# Strand, Helix and Side Chain: Working Through a Minibinder for an EAL Domain

The target is an EAL domain-containing protein from the Pseudomonas syringae group; the stretch shown may be one domain of it. EAL domains are best known for breaking down the bacterial signal cyclic di-GMP.

Target sequence: GLIAKDKFLMGVNICPRQFRQNDFVARVQHSLMLHQLPASMLKLDITEGIVIQNLDDTILKIHSLKAVGVSFALDDFG

The binder is a 68-residue minibinder, and each round mutates the working design, meaning the best version so far.

Starting design: MSKTYYLNIEIVDDPDWEEILEVAMKIMKPFIEGGGEDLEEELEEILKEYDDELLKKARFRLEEEEDQ

Predicted starting complex, target first:
Amino acid sequence: GLIAKDKFLMGVNICPRQFRQNDFVARVQHSLMLHQLPASMLKLDITEGIVIQNLDDTILKIHSLKAVGVSFALDDFG
Amino acid sequence: MSKTYYLNIEIVDDPDWEEILEVAMKIMKPFIEGGGEDLEEELEEILKEYDDELLKKARFRLEEEEDQ
Repeated sequence: GLIAKDKFLMGVNICPRQFRQNDFVARVQHSLMLHQLPASMLKLDITEGIVIQNLDDTILKIHSLKAVGVSFALDDFG
Repeated sequence: MSKTYYLNIEIVDDPDWEEILEVAMKIMKPFIEGGGEDLEEELEEILKEYDDELLKKARFRLEEEEDQ
């Protein structure tokens, strides 16, 4: 049966080109607000390749989205 | 006893991000509101309303994981 607080997560595998867009963080935040999705229900799966290509930019984007509640998974090892 | 349900969205061919989220929200909204049973069958019914072109660019899968 359903317990009202079972977790429902949306896991999205983000492609490198979308993640590297300068407005990626803003677009994610806007989409969460537009669809009234609690940020804690969103999990973004990014690949190691995204991280390696621009570590500083990647860390800033992750920090910004985690601050509003989005979770991240580092998928795939090199 | 708690379970984590995942709606996995695998981007295959760089589709319109906003359209993908709109579909995902339609899939998840009934479960957020506490009504969903038979998750895979509900997913199939919702996806039938969308264009096959979208379904080639993004794969939607419901998965169930138990927390410890």

Poses and binding effects alike are computed, not measured, and may be mistaken. The starting design opens with a strand (strand 1), followed by a loop and a long helix (helix 1), with more helices and a second strand behind. How it sits on the target is unclear: the model settles on no trustworthy placement, so no starting contact can be named.

## Round 1: I9V and G36N

Q: I9 lies in the binder's strand 1 and G36 in a loop. Neither has a dependable contact to lose. What happens when I9 becomes a slightly smaller valine and G36 becomes asparagine?

A: The predicted effect on binding is close to nil, so the working design stays as it was. The pose remains unsettled, and the contacts cannot say why. Valine does keep the oily, branched character of isoleucine, which may make I9V a mild change.

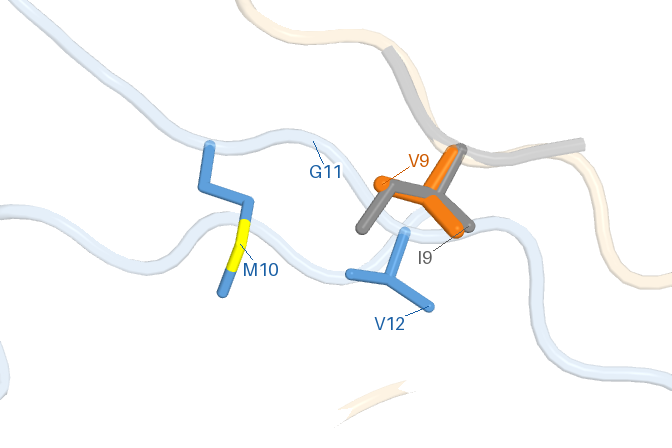
Close-up of I9V, with the old side chain in gray, the new one in orange and target residues M10, G11 and V12 in blue. Here and below, any dashes link polar atoms that lie close in one sampled model; a bond that most other predictions lack is treated as absent in the text.

## Round 2: Y6D, I11L and L21P

Q: Y6 and I11 sit in the binder's strand 1, and L21 in helix 1. Their partners are still unknown. How does the design take an acid at 6, a reshaped oily side chain at 11 and a proline at 21?

A: This set is predicted to destabilize the complex, and none of it is kept. There is still no reliable pose to inspect. Proline generally fits poorly inside a helix, so L21P is a plausible culprit, but the three mutations are not separated.

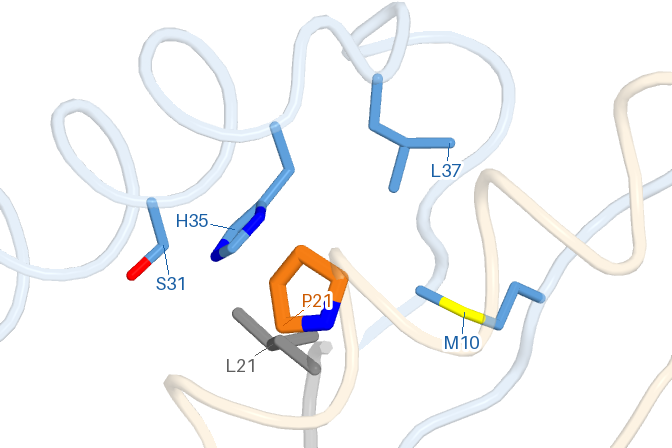
Close-up of L21P, with target residues M10, S31, H35 and L37.

## Round 3: N8R and W17F

Q: N8 is in the binder's strand 1, and W17 is in helix 1. Neither has an established contact. What do a positive charge at 8 and a smaller aromatic ring at 17 do?

A: Together they are predicted to stabilize the complex, and both enter the working design. A usable pose now appears. The binder's R8 forms a salt bridge with the target's D45, and F17 packs against the target's V28 and S31. Opposite charges probably help at position 8, though the round cannot divide the credit between the two.

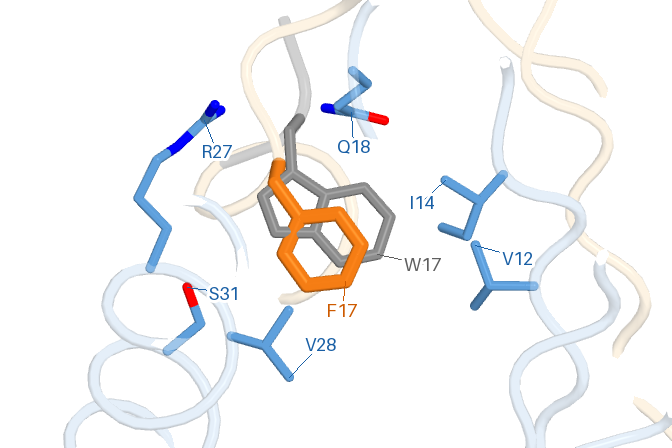
Close-up of W17F, with target residues V12, I14, Q18, R27, V28 and S31.

## Round 4: Y5E, L7H and M25E

Q: In the binder's strand 1, Y5 and L7 pair through their backbones with the target's strand, Y5 with K7 and L9, L7 with L9 and G11. Both side chains also rest on the target's F8. M25, in helix 1, packs against the target's H35 and L37. Can these three positions accept glutamate, histidine and glutamate?

A: Binding is predicted to diminish, and the working design is unchanged. The model no longer finds a dependable pose, so all these contacts go. A likely reason is that polar or charged groups replace side chains that were resting on oily target surface.

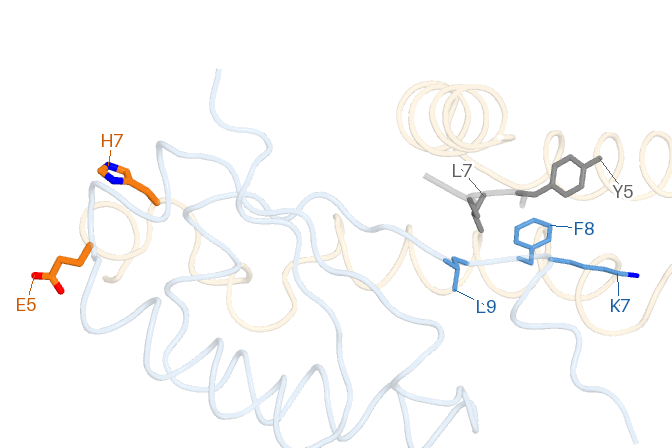
Close-up of L7H and Y5E, the variant laid onto the earlier design's pose, with target residues K7, F8 and L9.

## Round 5: E22S and F31M

Q: Both positions are in the binder's helix 1. E22 lies against the target's H35, and F31 against the target's F8. What if E22 becomes a small serine and F31 a flexible methionine?

A: No real change in binding is predicted, and neither mutation is carried forward. S22 makes only light contact with H35, while M31 still packs on F8. Methionine is also oily, which may be why it can stand in for phenylalanine. Nearby, M28 and T4 gain contact with the target's L9, while L7 and L62 lose theirs with F8.

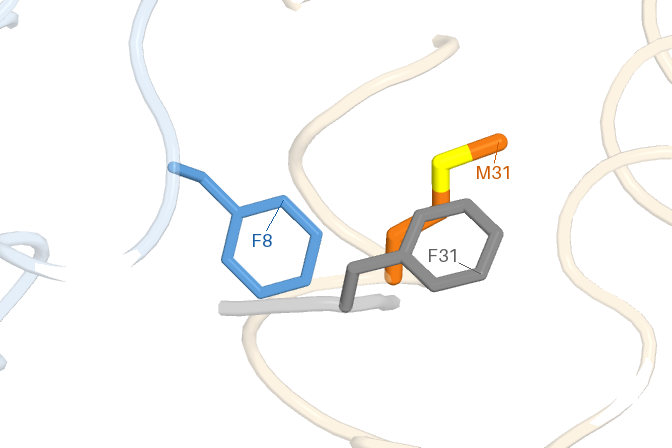
Close-up of F31M, with target residue F8.

## Round 6: L7T, R8T and E22S

Q: The binder's L7 packs on the target's F8 and pairs by backbone with L9 and G11. R8 holds its salt bridge with D45, and E22 touches H35. What follows when threonine replaces both strand residues and serine replaces E22?

A: The model predicts a loss, and the working design stands. None of the three new residues has a trustworthy contact, because the pose itself dissolves. Threonine has no charge with which to answer D45, and that may contribute, but L7T changes at the same time.

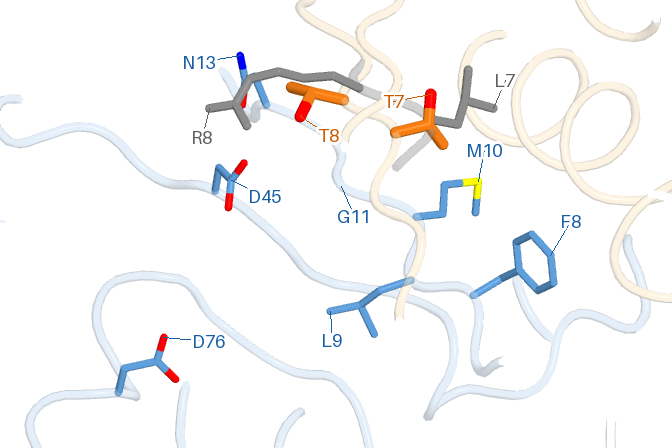
Close-up of L7T and R8T, with target residues F8, L9, M10, G11, N13, D45 and D76.

## Round 7: P15E and A24G

Q: P15, in the loop after the binder's strand 1, uses its backbone to hydrogen-bond the target's Q18. A24, in helix 1, packs on the target's M10. What do glutamate at 15 and glycine at 24 change?

A: A predicted gain follows, and both mutations join the working design. Yet E15 has no steady contact, and G24 only grazes M10. Elsewhere, K3 starts to pair by backbone with the target's K7, T4 packs on L9 and Y5 on D6, while L21 loses S31. The direct contacts shrink, so they do not explain the gain.

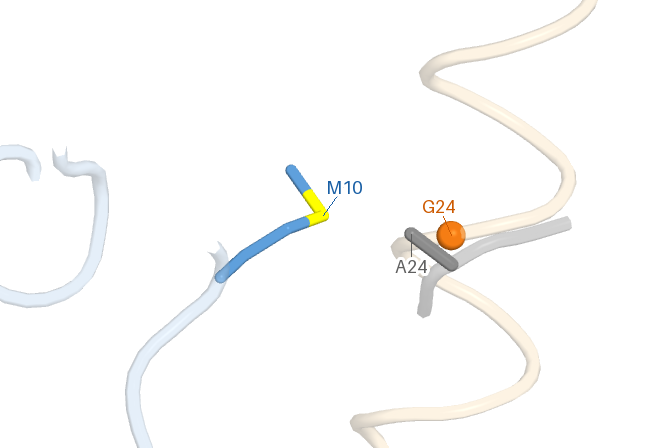
Close-up of A24G, with target residue M10.

## Round 8: Y6E, I11W and E22H

Q: The binder's Y6 packs on the target's L9 and K43 and hydrogen-bonds K43. I11 packs on V12, and E22 on H35. How do an acid, a large aromatic ring and a histidine fare in their places?

A: The trio is predicted to destabilize the complex, so it is dropped. E6 does gain a salt bridge with K43, but it also sits close to the target's D45. W11 makes only slight contact with V12 and N13, while H22 still packs on H35. Repulsion between E6 and D45 is one likely cost.

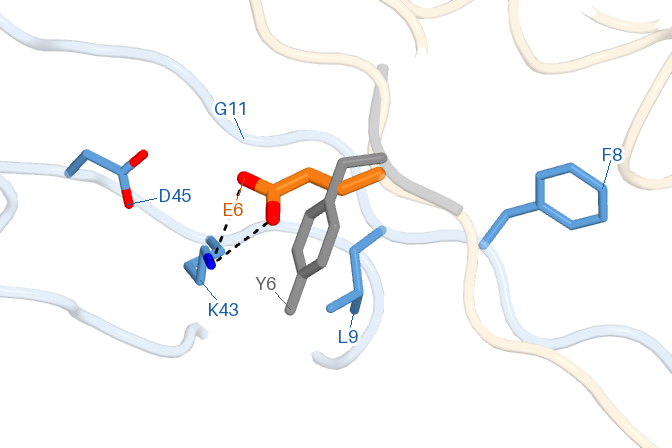
Close-up of Y6E, with target residues F8, L9, G11, K43 and D45.

## Round 9: E22A

Q: This round changes one residue alone. The binder's E22, in helix 1, lies against the target's H35. Does it matter if its charged side chain is cut back to alanine?

A: Hardly at all: predicted binding stays level, and the working design keeps E22. A22 still packs on H35. The glutamate's charge therefore seems to add little here.

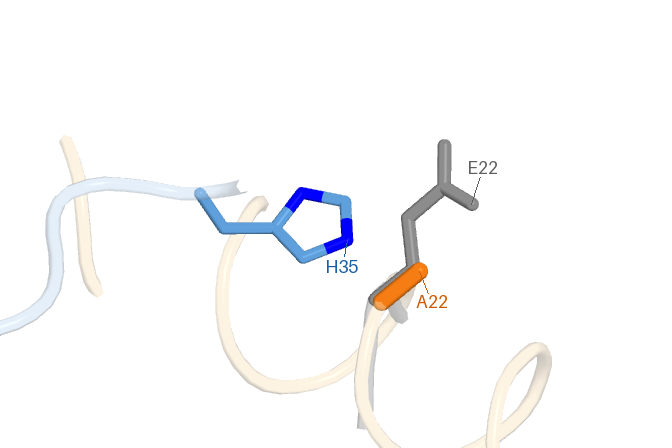
Close-up of E22A, with target residue H35.

## Round 10: E10K, D14E and E40N

Q: E10, in the binder's strand 1, just reaches the target's N13. D14, in the loop, forms a salt bridge with R17 and a backbone hydrogen bond to Q18. E40, in helix 2, touches nothing steadily. What do a reversed charge, a longer acid and a neutral side chain bring?

A: They bring a predicted loss, and the working design does not change. K10 touches N13 as lightly as before, and N40 remains free of the target. E14 keeps both of D14's bonds and adds packing on C15. L7 and L62 lose contact with F8, but nothing here clearly accounts for the result.

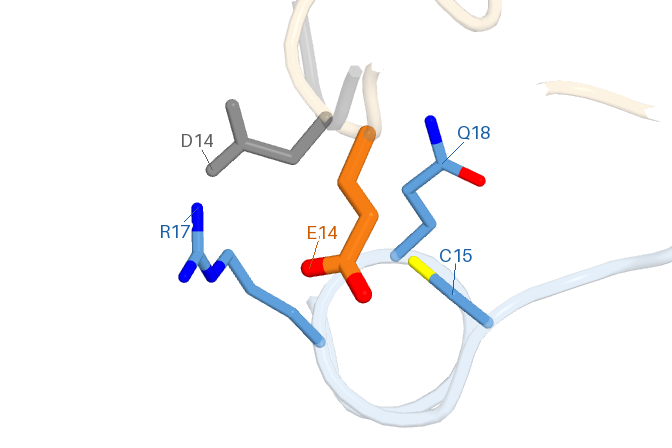
Close-up of D14E, with target residues C15, R17 and Q18.

## Round 11: L7T, R8H and F31A

Q: The binder's L7 packs on the target's F8 and M10 and pairs by backbone with L9 and G11. R8 bridges to D45, and F31 packs on L2 and F8. Can threonine, histidine and alanine take over?

A: Binding is predicted to drop sharply, and all three are set aside. The model cannot place the binder with any assurance, so no replacement contacts can be read. Threonine and alanine offer less oily surface than leucine and phenylalanine, a likely part of the damage.

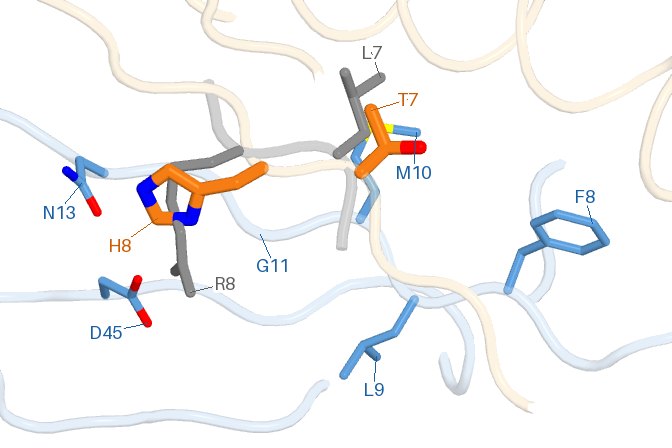
Close-up of L7T and R8H, with target residues F8, L9, M10, G11, N13 and D45.

## Round 12: I9M, E18H and L21Y

Q: In the binder's strand 1, I9 packs on the target's M10 and V12 and pairs by backbone with G11 and N13. In helix 1, E18 forms a salt bridge with R27, and L21 lightly touches M10, V12 and S31. What happens with methionine, histidine and tyrosine?

A: This is predicted to destabilize the complex strongly, and the working design holds. M9 keeps every contact of I9. H18 has a hydrogen bond to R27 in place of the salt bridge, and Y21 packs on V28 and S31 while F17 loses V28. Losing the negative charge opposite R27 probably hurts, but that alone may not explain so large a drop.

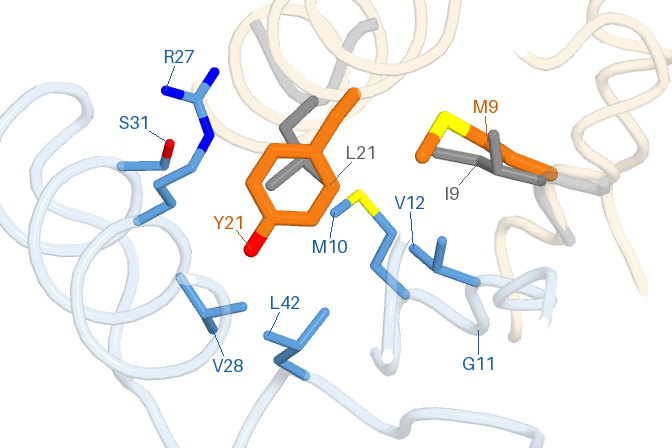
Close-up of I9M and L21Y, with target residues M10, G11, V12, R27, V28, S31 and L42.

## Round 13: M28F, K29R and L39Q

Q: The binder's M28, in helix 1, packs on the target's F8, L9 and M10. Its neighbor K29 and the loop residue L39 have no steady contact. What do phenylalanine, arginine and glutamine do there?

A: They are predicted to boost binding, and all three are carried forward. F28 keeps the old contacts and adds L37 and M41. The side chain of R29 hydrogen-bonds the backbone of H35, while Q39 still touches nothing. The broad aromatic ring of F28 likely suits this oily patch, though its share of the gain is not isolated.

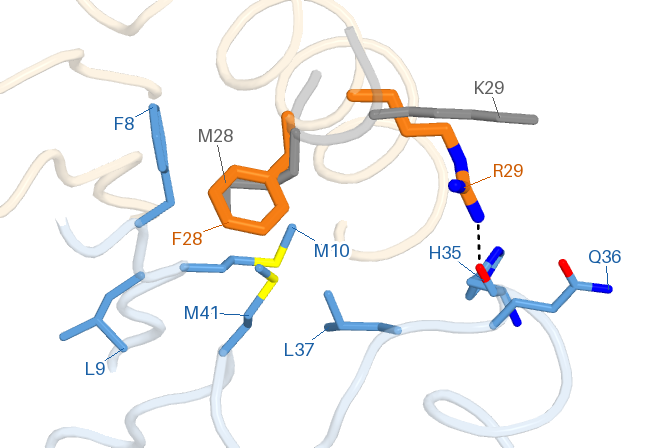
Close-up of M28F and K29R, with target residues F8, L9, M10, H35, Q36, L37 and M41.

## Round 14: E18D, E22S and D67N

Q: In the binder's helix 1, E18 forms a salt bridge with the target's R27, and E22 packs on H35. D67, in a loop near the end of the chain, has no steady contact. What if E18 becomes a shorter acid, E22 a serine and D67 an asparagine?

A: The complex is predicted to be more stable, and all three mutations enter the working design. D18 keeps the salt bridge, which fits the need for a negative charge opposite R27. S22 now hydrogen-bonds H35, and N67 stays clear of the target. F17 shifts from V28 to F24, and M25 gains S31.

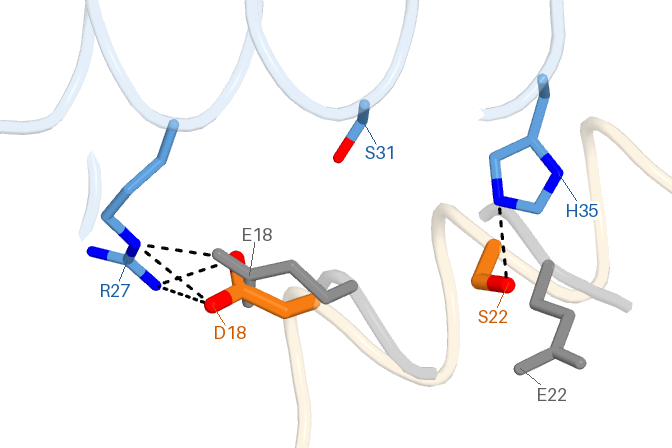
Close-up of E18D and E22S, with target residues R27, S31 and H35.

## Round 15: S2P, F17W and F28L

Q: The binder's S2, near the start of the chain, packs on the target's A4. F17 packs on I14, Q18 and F24, and F28 on F8, L9, M10, L37 and M41. What do proline, tryptophan and leucine do instead?

A: A large loss is predicted, and none of them is kept. P2 still touches A4. W17 trades I14 for V28, but L28 holds only F8, and M25 loses S31 and L32. Leucine is smaller than phenylalanine and lacks its ring, so it probably covers less of the patch.

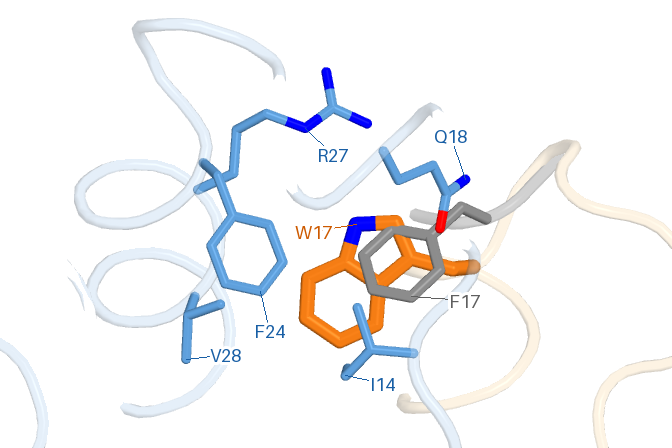
Close-up of F17W, with target residues I14, Q18, F24, R27 and V28.

## Round 16: L21K and M25Y

Q: Both residues are in the binder's helix 1. L21 packs on the target's S31, and M25 sits among M10, S31, L32, H35 and L37. Will a charged lysine and a bulky tyrosine fit?

A: The model predicts a severe loss, leaving the working design as it is. The binder no longer has a believable placement, and both sets of contacts vanish. Tyrosine is bulkier and stiffer than methionine, which may be too much at so crowded a spot, but L21K could be equally to blame.

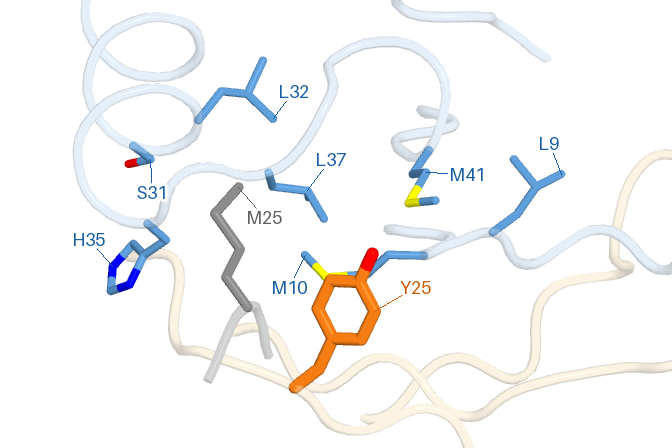
Close-up of M25Y, the variant laid onto the earlier design's pose, with target residues L9, M10, S31, L32, H35, L37 and M41.

## Round 17: S2A, M25Q and F28V

Q: The binder's S2 packs on the target's A4, M25 on M10, S31, L32, H35 and L37, and F28 on F8, L9, M10, L37 and M41. What if they become alanine, glutamine and valine?

A: Predicted binding falls steeply, and the mutations are discarded. Q25 stays busy, packing on M10, H35, L37 and M41 and hydrogen-bonding S31. V28, however, reaches only F8, and A2 just grazes K5 and D6. Valine is much smaller than phenylalanine, a likely reason for part of the loss.

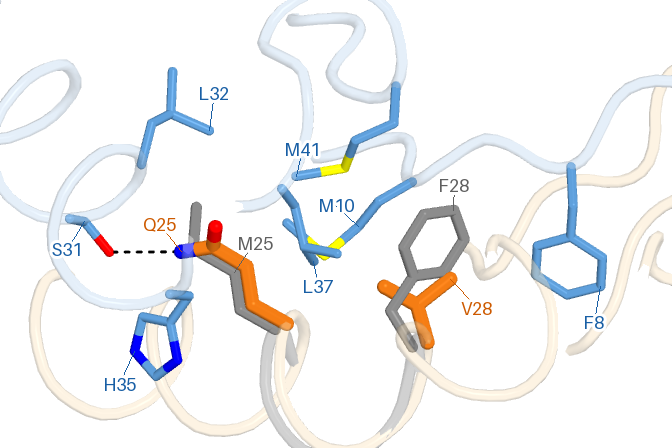
Close-up of M25Q and F28V, with target residues F8, M10, S31, L32, H35, L37 and M41.

## Round 18: E10K

Q: The binder's E10, in strand 1, only brushes the target's N13. What does a switch from negative to positive charge do when it is made alone?

A: It is predicted to stabilize the complex, and K10 joins the working design. K10 touches N13 as faintly as E10 did, and the one other shift is F17 moving from I14 to C15. The contacts do not explain the gain. The new charge may act without a close partner, but that is only a guess.

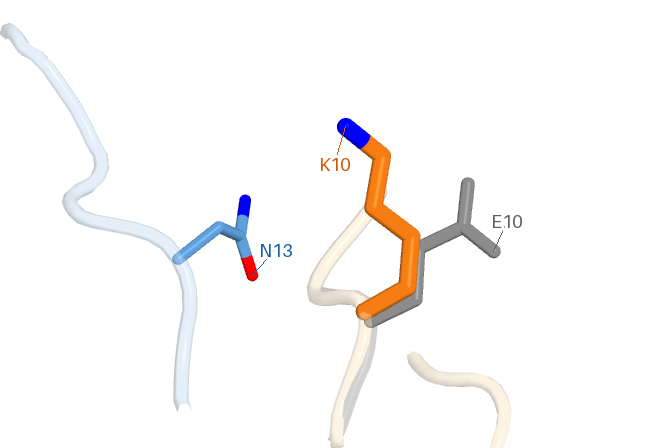
Close-up of E10K, with target residue N13.

## Round 19: G34N, D52P and L62F

Q: G34, at the far end of the binder's helix 1, D52 in helix 3 and L62 in strand 2 all lack steady target contact. Can asparagine, proline and phenylalanine be placed there freely?

A: Not according to the model, which predicts a loss, so the working design is kept. None of the new residues reaches the target. Proline may disturb helix 3, but the round does not isolate it.

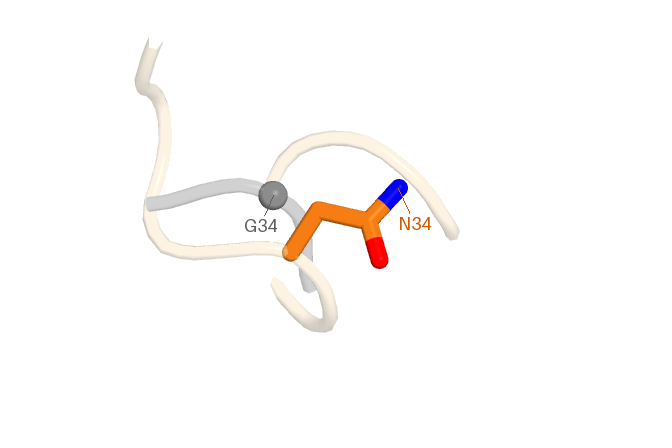
Close-up of G34N, where no target residue is close enough to be drawn.

## The final design

The best design overall is the one that emerges from round 18. It carries N8R, E10K, P15E, W17F, E18D, E22S, A24G, M28F, K29R, L39Q and D67N. It is predicted to bind far better than the starting design, and its modelled pose is now a confident one.

Final design: MSKTYYLRIKIVDDEDFDEILSVGMKIFRPFIEGGGEDQEEELEEILKEYDDELLKKARFRLEEEENQ

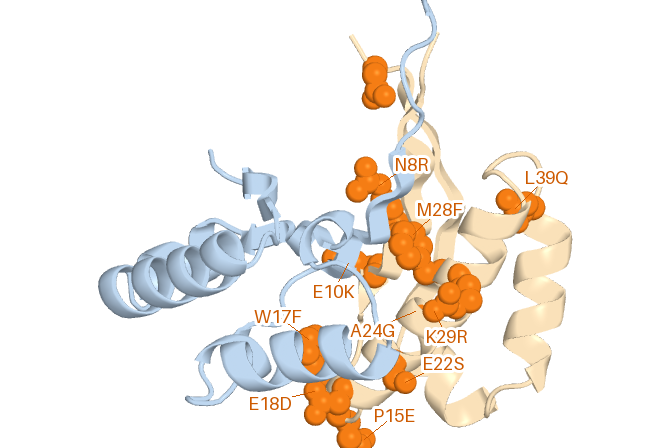
The whole final complex, with the target in pale blue, the binder in pale orange and the side chains that differ from the start as orange spheres.

## What this target wants from a binder

The predictions favor a binder whose strand 1 lines up with the target's strand from K7 to N13. In the final pose, K3, Y5, L7 and I9 carry the backbone pairing, and the side chains of Y5, L7, I9 and I11 rest on the target. Oily or aromatic residues are the safer choice here: every round that puts a polar or charged residue at 5, 6 or 7 is predicted to lose, though always alongside other mutations.

Helix 1 supplies the other half. Position 28 wants phenylalanine, which spans F8, L9, M10, L37 and M41; leucine and valine each keep only F8, in rounds with large predicted losses. Position 25 favors methionine, since glutamate, tyrosine and glutamine all appear in losing sets. At 31, methionine seems tolerable, while alanine appears in a heavy loss. At 17, phenylalanine is preferred to tryptophan in both rounds that compare them, again in company.

Charge matters at the edges. Position 18 should stay acidic to meet the target's R27, and D14 pairs with R17. R8 meets D45 in earlier poses, but that bridge is not among the final contacts, so its value is less sure. Position 22 is forgiving: alanine alone changes little. K10 is the one gain a single mutation isolates, even though its contacts do not explain it.

What to avoid, on these predictions, is polar or undersized side chains on the oily patch around F8, M10 and L37, an acid near D45, and proline within a helix, the last a suspicion rather than a tested rule.